# Side-chain substitutions in a minibinder against a Trichinella cystatin domain

The target is a cystatin domain-containing protein from Trichinella.

Target sequence: MQALAAFIFLFMAVMPEINAESSALDEAKDYIYQSDLQSGKGYFRRVLDVNEVDRSEGLSLTIDALSTTCLVSSEISLEQVYSDECPITKVEYDEIECHLKLDHSKTGQMECTYYGA

Starting binder sequence: QTLLEQAAEIVEKRVEEMRQQPQKRPIITDTRILLRDKNGNLYTFIFEIIQDGSDVEAFFIAVIEVDESQLNQ

This is the structural model for those sequences.
Amino acid sequence: MQALAAFIFLFMAVMPEINAESSALDEAKDYIYQSDLQSGKGYFRRVLDVNEVDRSEGLSLTIDALSTTCLVSSEISLEQVYSDECPITKVEYDEIECHLKLDHSKTGQMECTYYGA
Amino acid sequence: QTLLEQAAEIVEKRVEEMRQQPQKRPIITDTRILLRDKNGNLYTFIFEIIQDGSDVEAFFIAVIEVDESQLNQ
């Protein structure tokens, strides 16, 4: 009983942080997906994680991403990019790190650095 | 100053920062600057920065008008 209660308490204490990052994670997925569509070429990227989230002056966050095997096409939905249809790959790049910084009017910058495999 | 000139100025500052922080392996950086004109239209200016040690070069790739009706879905 004591061990189970302690486990539940610890798990409950962590959940709020996961939910906050999940909301920022969903926003990052949208920005990356739309950015890939706007480029109209290359491979869709999956967002793996976000961190350093700051909403005080708009949206600022760091994104960890990897390429998928799916070529960019308007026929492929965001949901499909995160499905088994579009697995991640490290063939060309083993790390993609993006920094997004936008103000409330959605002006600013997104910078993605690609590290070769 | 045009929007492109504003975007290029931001990228030039970024390039100089990168020259001060040499990388051990070559990297490619996609840098997108989002700016609005005086009518409120939003544009993405896309640059590619290629770094090999302290040798850093930036290339303008494209400008794309952002359809904000797509972003509000």

All structures and binding outcomes described here are computed predictions, not measurements.

## 1. Thr31Leu

Thr31Leu, in the binder's first strand, is expected to help. Threonine only grazes target Met110 and Glu111, whereas leucine lies against Gln109 and Glu111. The longer side chain probably covers the nonpolar stems of these polar residues. Binder Thr29 loses its hydrogen bond to target Thr113, and binder Ile33 its contact with Gln109, but this candidate becomes the parent sequence.

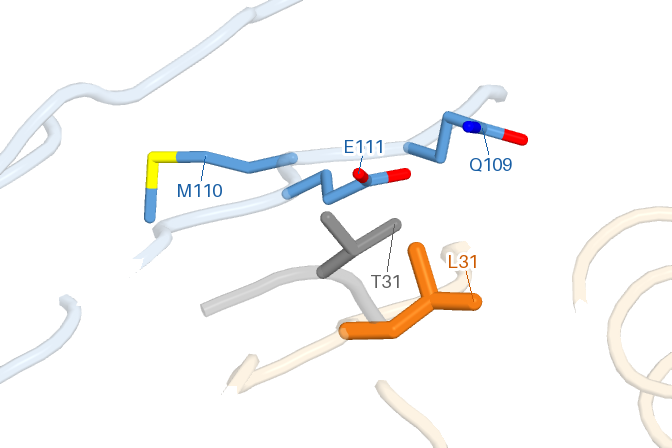
Thr31Leu beside target Gln109, Met110 and Glu111, with the old side chain gray, the new one orange and target residues blue. Here and below, any dashes link polar atoms that lie close in one sampled model; the description keeps to bonds found in a majority of the models.

## 2. Asn72Ser

Near the binder's C-terminus, Asn72Ser is expected to make little difference. Asparagine has no lasting target contact and serine only brushes target Asp30, so little is exchanged. The parent sequence stays.

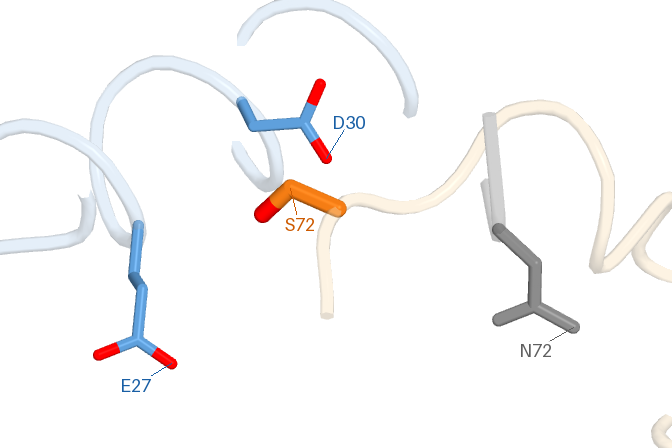
Asn72Ser near target Glu27 and Asp30, with the old binder superposed on the new pose.

## 3. Ile28Leu, Leu31Arg and Arg32Met

Together, the first-strand substitutions Ile28Leu, Leu31Arg and Arg32Met are expected to hurt badly. Backbone pairing with target Tyr114 and Met110 survives, and Leu28 adds packing against Tyr114. Arg31 hydrogen-bonds to target Gln109 and forms a salt bridge with Glu111, although binder Arg14 stops packing against that glutamate.

Met32 rests on target Ser35 but cannot reproduce arginine's hydrogen bonds to Ser35 and Ser39. Losing this polar link to the target helix is a plausible cause, though the substitutions are not tested separately. None is kept.

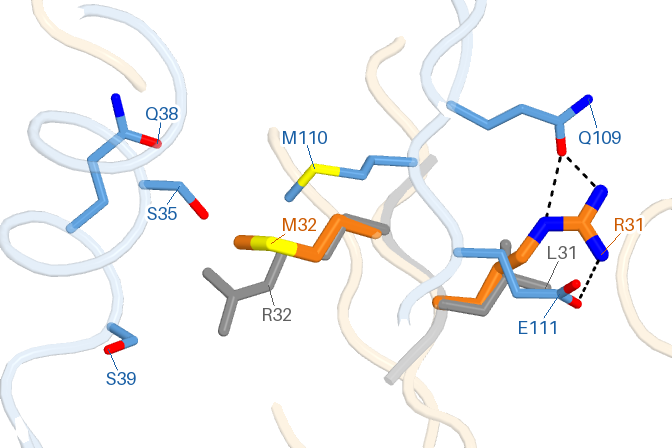
Arg32Met and Leu31Arg with target Ser35, Gln38, Ser39 and Gln109 to Glu111.

## 4. Ile10Pro

No appreciable change is expected from Ile10Pro, in the binder's first helix. Both residues make only glancing contact with target Gln109. Proline often disrupts helices, but no clear penalty appears here, and the parent sequence stands.

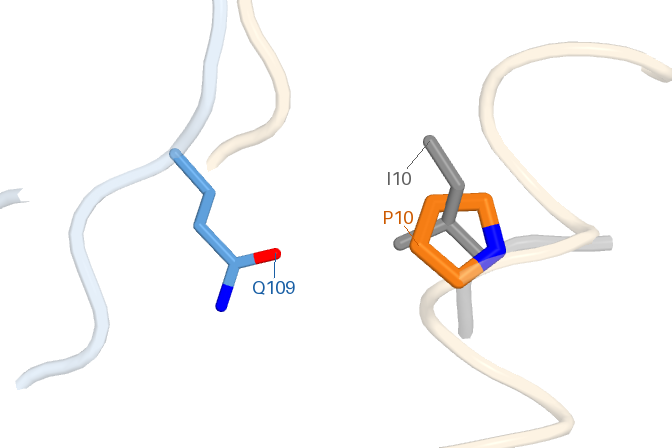
Ile10Pro beside target Gln109.

## 5. Ile28Val, Leu71Ala and Asn72Ser

The candidate combining Ile28Val, Leu71Ala and Asn72Ser is expected to match the parent sequence and does not replace it. Valine, a strand-favoring residue like isoleucine, preserves the backbone hydrogen bond with target Tyr114. In the binder's tail, Ala71 gives up only a faint contact with target Gln34, and neither residue at position 72 engages the target steadily.

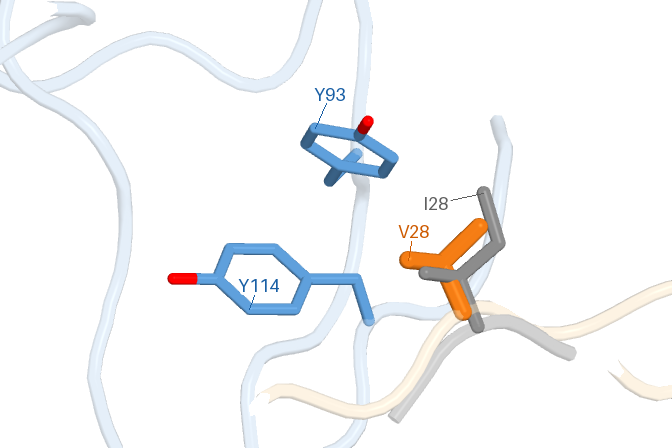
Ile28Val with target Tyr93 and Tyr114.

## 6. Arg25Tyr, Thr29Tyr and Leu34Thr

Arg25Tyr, Thr29Tyr and Leu34Thr are jointly expected to hurt a great deal and are discarded. Binder loop position 25 loses its contact with target Tyr115. In the strand, Tyr29 packs against target Thr113 as well as Glu111, while Thr34 retains leucine's contact with Thr107 and backbone bond to Gly108.

Elsewhere, binder Ile27, Arg32 and Arg36 lose contacts with target Tyr115, Ser39 and Thr107, respectively. Target Arg45 gains a salt bridge to binder Asp30 but also sits near the like-charged Arg32. The damage may therefore be distributed, and no single substitution can be blamed.

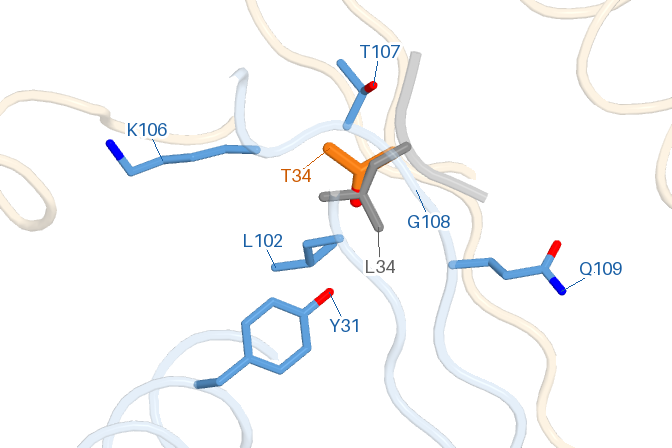
Leu34Thr among target Tyr31, Leu102 and Lys106 to Gln109.

## 7. Leu35His

Leu35His, in the first strand, is expected to hurt severely. Leucine scarcely reaches target Thr107, yet with histidine the binder cannot be placed reliably on the target. Direct contacts do not explain this; leucine may instead support the binder's own fold. The parent sequence is retained.

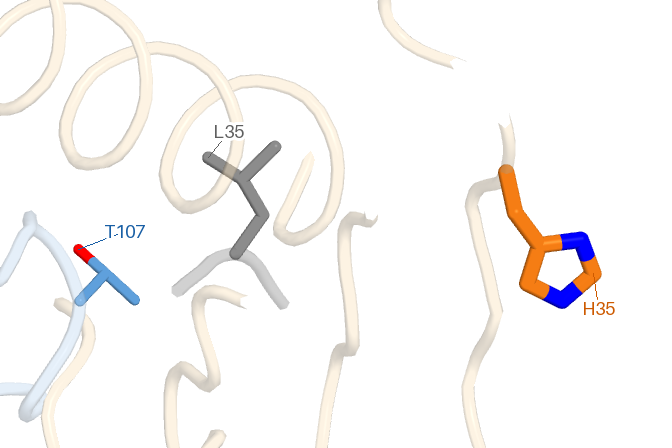
Leu35His near target Thr107, with the variant superposed on the earlier design's pose.

## 8. Arg36Glu

The charge reversal Arg36Glu is expected to hurt greatly and is not adopted. From the first strand, arginine hydrogen-bonds to the backbone of target Ser105 and lies against Thr107. Glutamate hardly touches either loop residue. Being shorter and unable to donate a side-chain hydrogen bond, it probably leaves this end of the interface unsecured, even though binder Thr29 regains its bond to target Thr113.

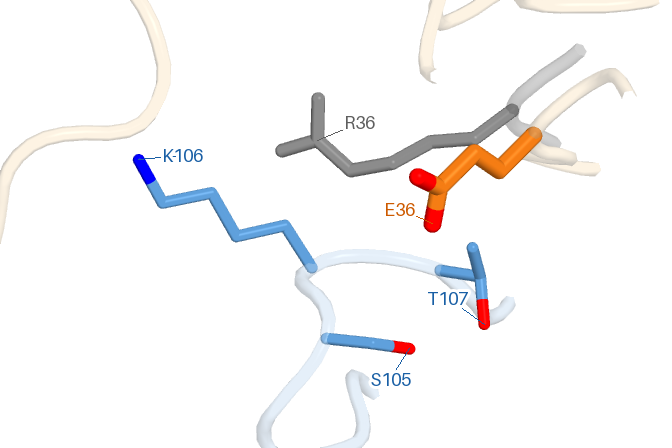
Arg36Glu beside target Ser105, Lys106 and Thr107.

## 9. Asn72Leu

Asn72Leu is expected neither to help nor to hurt. Unlike the unengaged asparagine, leucine settles against target helix residues Glu27 and Tyr31, and its backbone hydrogen-bonds to target Lys106. Why these added contacts bring no predicted benefit is unclear, and the parent sequence is unchanged.

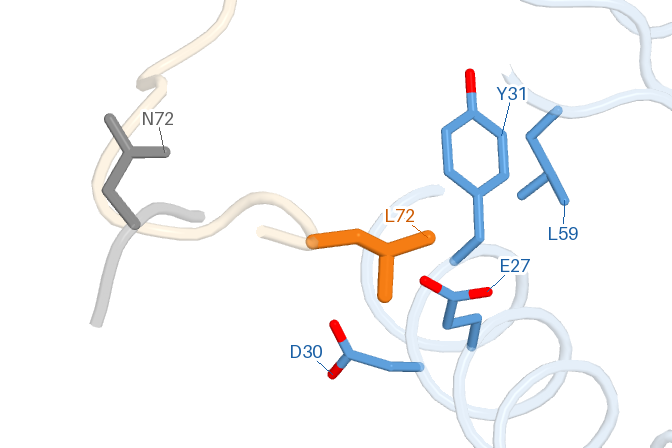
Asn72Leu with target Glu27, Asp30, Tyr31 and Leu59, the old binder overlaid on the new pose.

## 10. Leu31Lys, Ile61Asp and Gln73Met

In combination, Leu31Lys, Ile61Asp and Gln73Met are expected to help. Lys31 keeps leucine's packing against target Glu111 while adding a salt bridge to it and a hydrogen bond to Gln109, as suits a hydrocarbon stem with a charged tip.

The other two binder positions previously had no steady partner. Asp61, in the third strand, now forms a salt bridge with target Lys41. In the tail, the flexible, nonpolar Met73 nestles against target Glu27, Tyr31 and Leu59, and its backbone bonds to Lys106. Binder Asn72 also gains a hydrogen bond to target Asp30, and binder Ile33 again meets Gln109, although Arg32 approaches the positive target Arg45. Any of the substitutions could account for the gain, and all three enter the parent sequence.

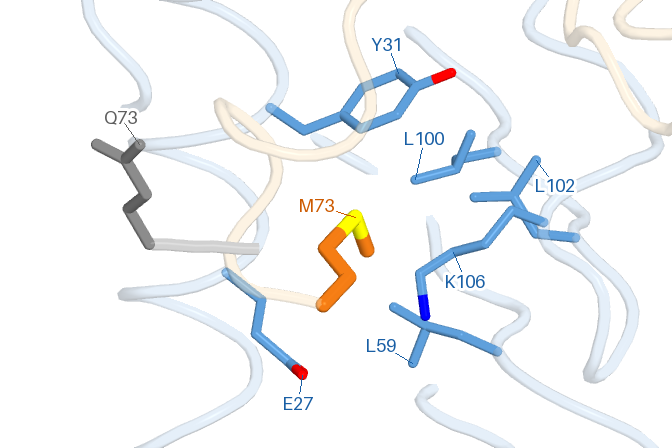
Gln73Met among target Glu27, Tyr31, Leu59, Leu100, Leu102 and Lys106, with the old binder superposed on the new pose.

## 11. Gln23Arg

The loop substitution Gln23Arg is expected to be neutral. Arginine makes a hydrogen bond to target Tyr115 that glutamine lacks, but binder Arg25 stops packing against that same ring. The effects may cancel, and Gln23 stays.

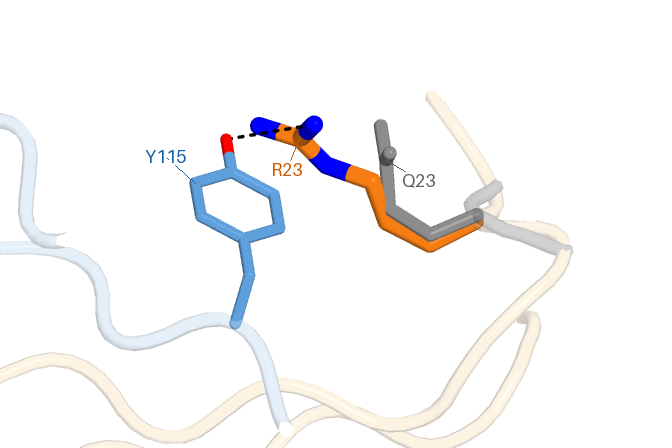
Gln23Arg beside target Tyr115.

## 12. Asn72Ser

In the current parent sequence, Asn72Ser is expected to have little effect and is not kept. Serine preserves asparagine's hydrogen bond to target Asp30 without its packing, while binder Leu71 gains contact with target Tyr31. Either small polar residue seems adequate.

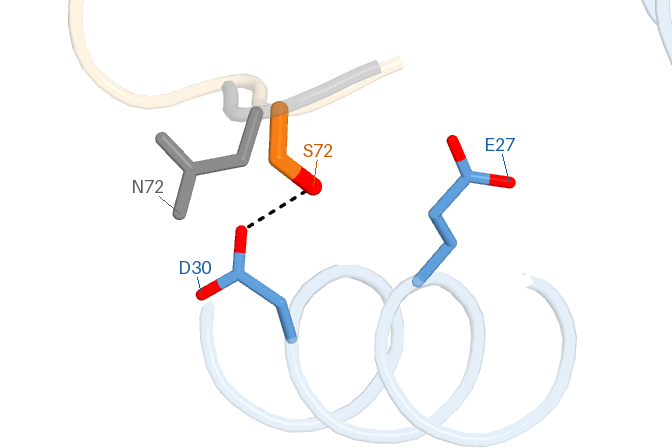
Asn72Ser with target Glu27 and Asp30.

## 13. Val63Gly, Val66Ile and Asn72Ser

With Val63Gly, Val66Ile and Asn72Ser, predicted binding stays about level. Third-strand position 63 has no steady target contact in either form. The larger Ile66 packs against target Gln38, which valine only skims, and Ser72 still meets target Asp30, now hydrogen-bonding through its backbone. These seemingly peripheral changes are not carried forward.

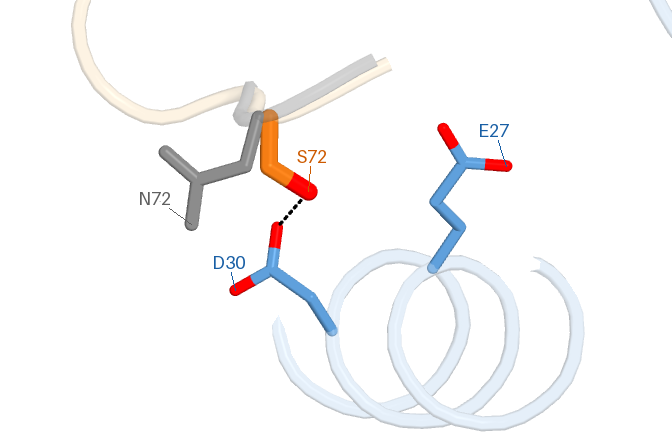
Asn72Ser in this candidate, beside target Glu27 and Asp30.

## 14. Arg14Met, Asp30Leu and Arg32Lys

Combining Arg14Met, Asp30Leu and Arg32Lys is expected to hurt substantially. Met14, in the binder helix, still touches target Glu111 but forfeits the salt bridge. Leu30 keeps its backbone bond to target Cys112 and adds packing against Tyr114. Lys32 bonds to target Ser35 but not Ser39, perhaps because it lacks arginine's broad, branched tip.

Binder Thr29, Ile33 and Leu34 also lose packing, while Arg25 gains salt bridges to target Asp94 and Glu95. The lost polar contacts may dominate, but individual contributions are unresolved. The parent sequence stands.

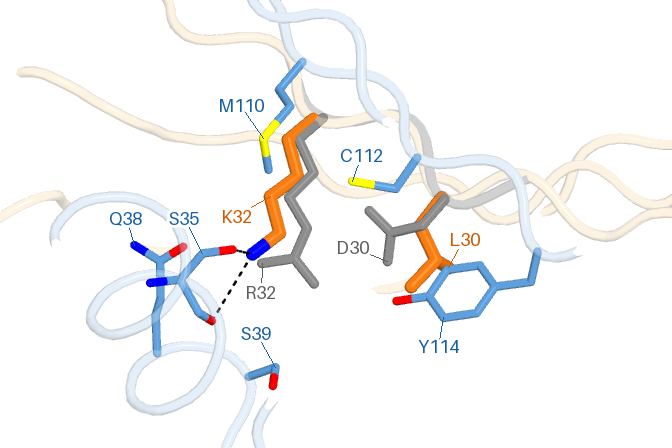
Arg32Lys and Asp30Leu with target Ser35, Gln38, Ser39, Met110, Cys112 and Tyr114.

## 15. Ile33Val

Little change is expected from Ile33Val. The shorter strand residue loses contact with target Gln109 and merely grazes Gly108, suggesting that this packing contributes little. Isoleucine is retained.

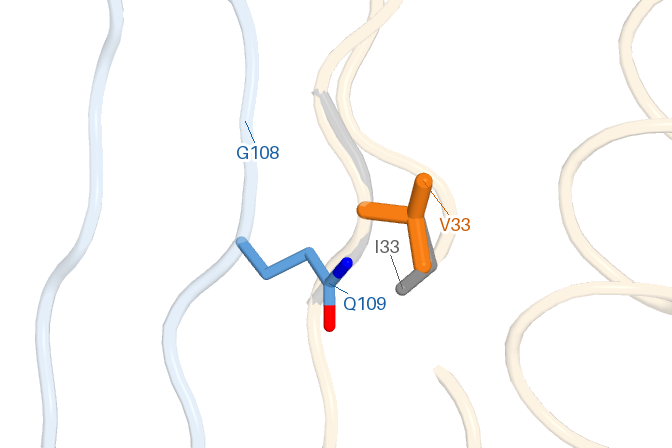
Ile33Val beside target Gly108 and Gln109.

## 16. Ile27Val

Ile27Val is expected to leave binding much as it is. Both branched side chains lie against target strand residues Thr113 and Tyr115, so the extra carbon appears dispensable, although binder Leu34 loses packing against target Gly108. The substitution is not adopted.

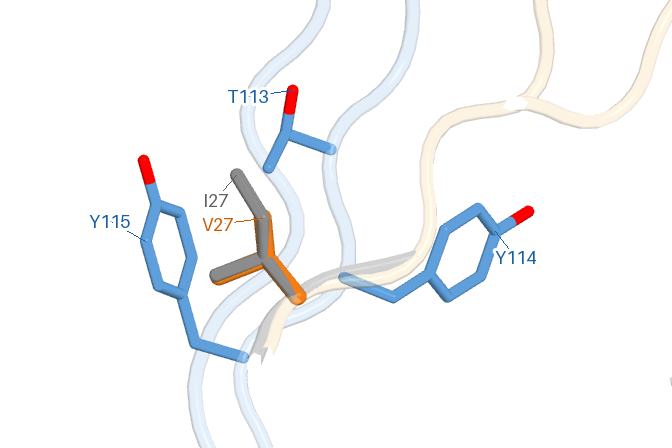
Ile27Val with target Thr113, Tyr114 and Tyr115.

## What the predictions favor

The best design is candidate 10, which carries Thr31Lys, Ile61Asp and Gln73Met relative to the start. It is predicted to bind far better than the starting binder, with a confidently modelled interface.

Final binder sequence: QTLLEQAAEIVEKRVEEMRQQPQKRPIITDKRILLRDKNGNLYTFIFEIIQDGSDVEAFFDAVIEVDESQLNM

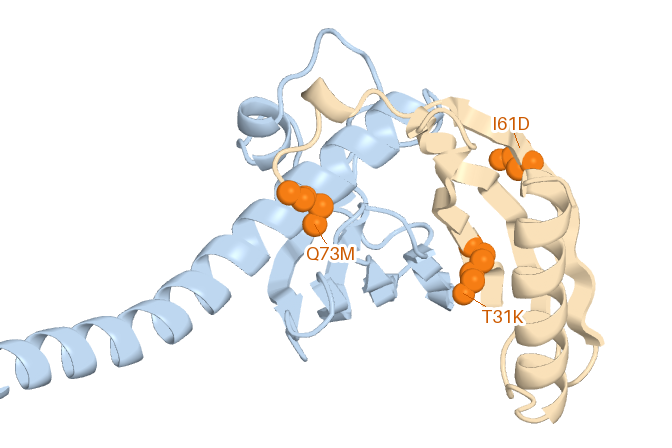
The whole final complex, with the target pale blue, the binder pale orange and side chains that differ from the start as orange spheres.

The predictions favor a binder strand whose backbone at positions 28, 30, 32 and 34 pairs with target Tyr114, Cys112, Met110 and Gly108. Along it, they favor a branched nonpolar residue at 27, a long side chain at 31 to cover target Gln109 and Glu111, and arginine at 36 to reach the target loop. Arginines at binder positions 14 and 32 also appear useful, facing target Glu111 and the helix serines, though that evidence comes from combined substitutions. Lys31, Asp61 and Met73 are favored as a set, supplying complementary charges and nonpolar packing near target Tyr31 and Leu59.

The changes to avoid are histidine at binder position 35, glutamate at 36 and combinations that strip the hydrogen bonds of Arg32. Extra contacts at positions 23, 66 and 72 are tolerated but bring no predicted advantage.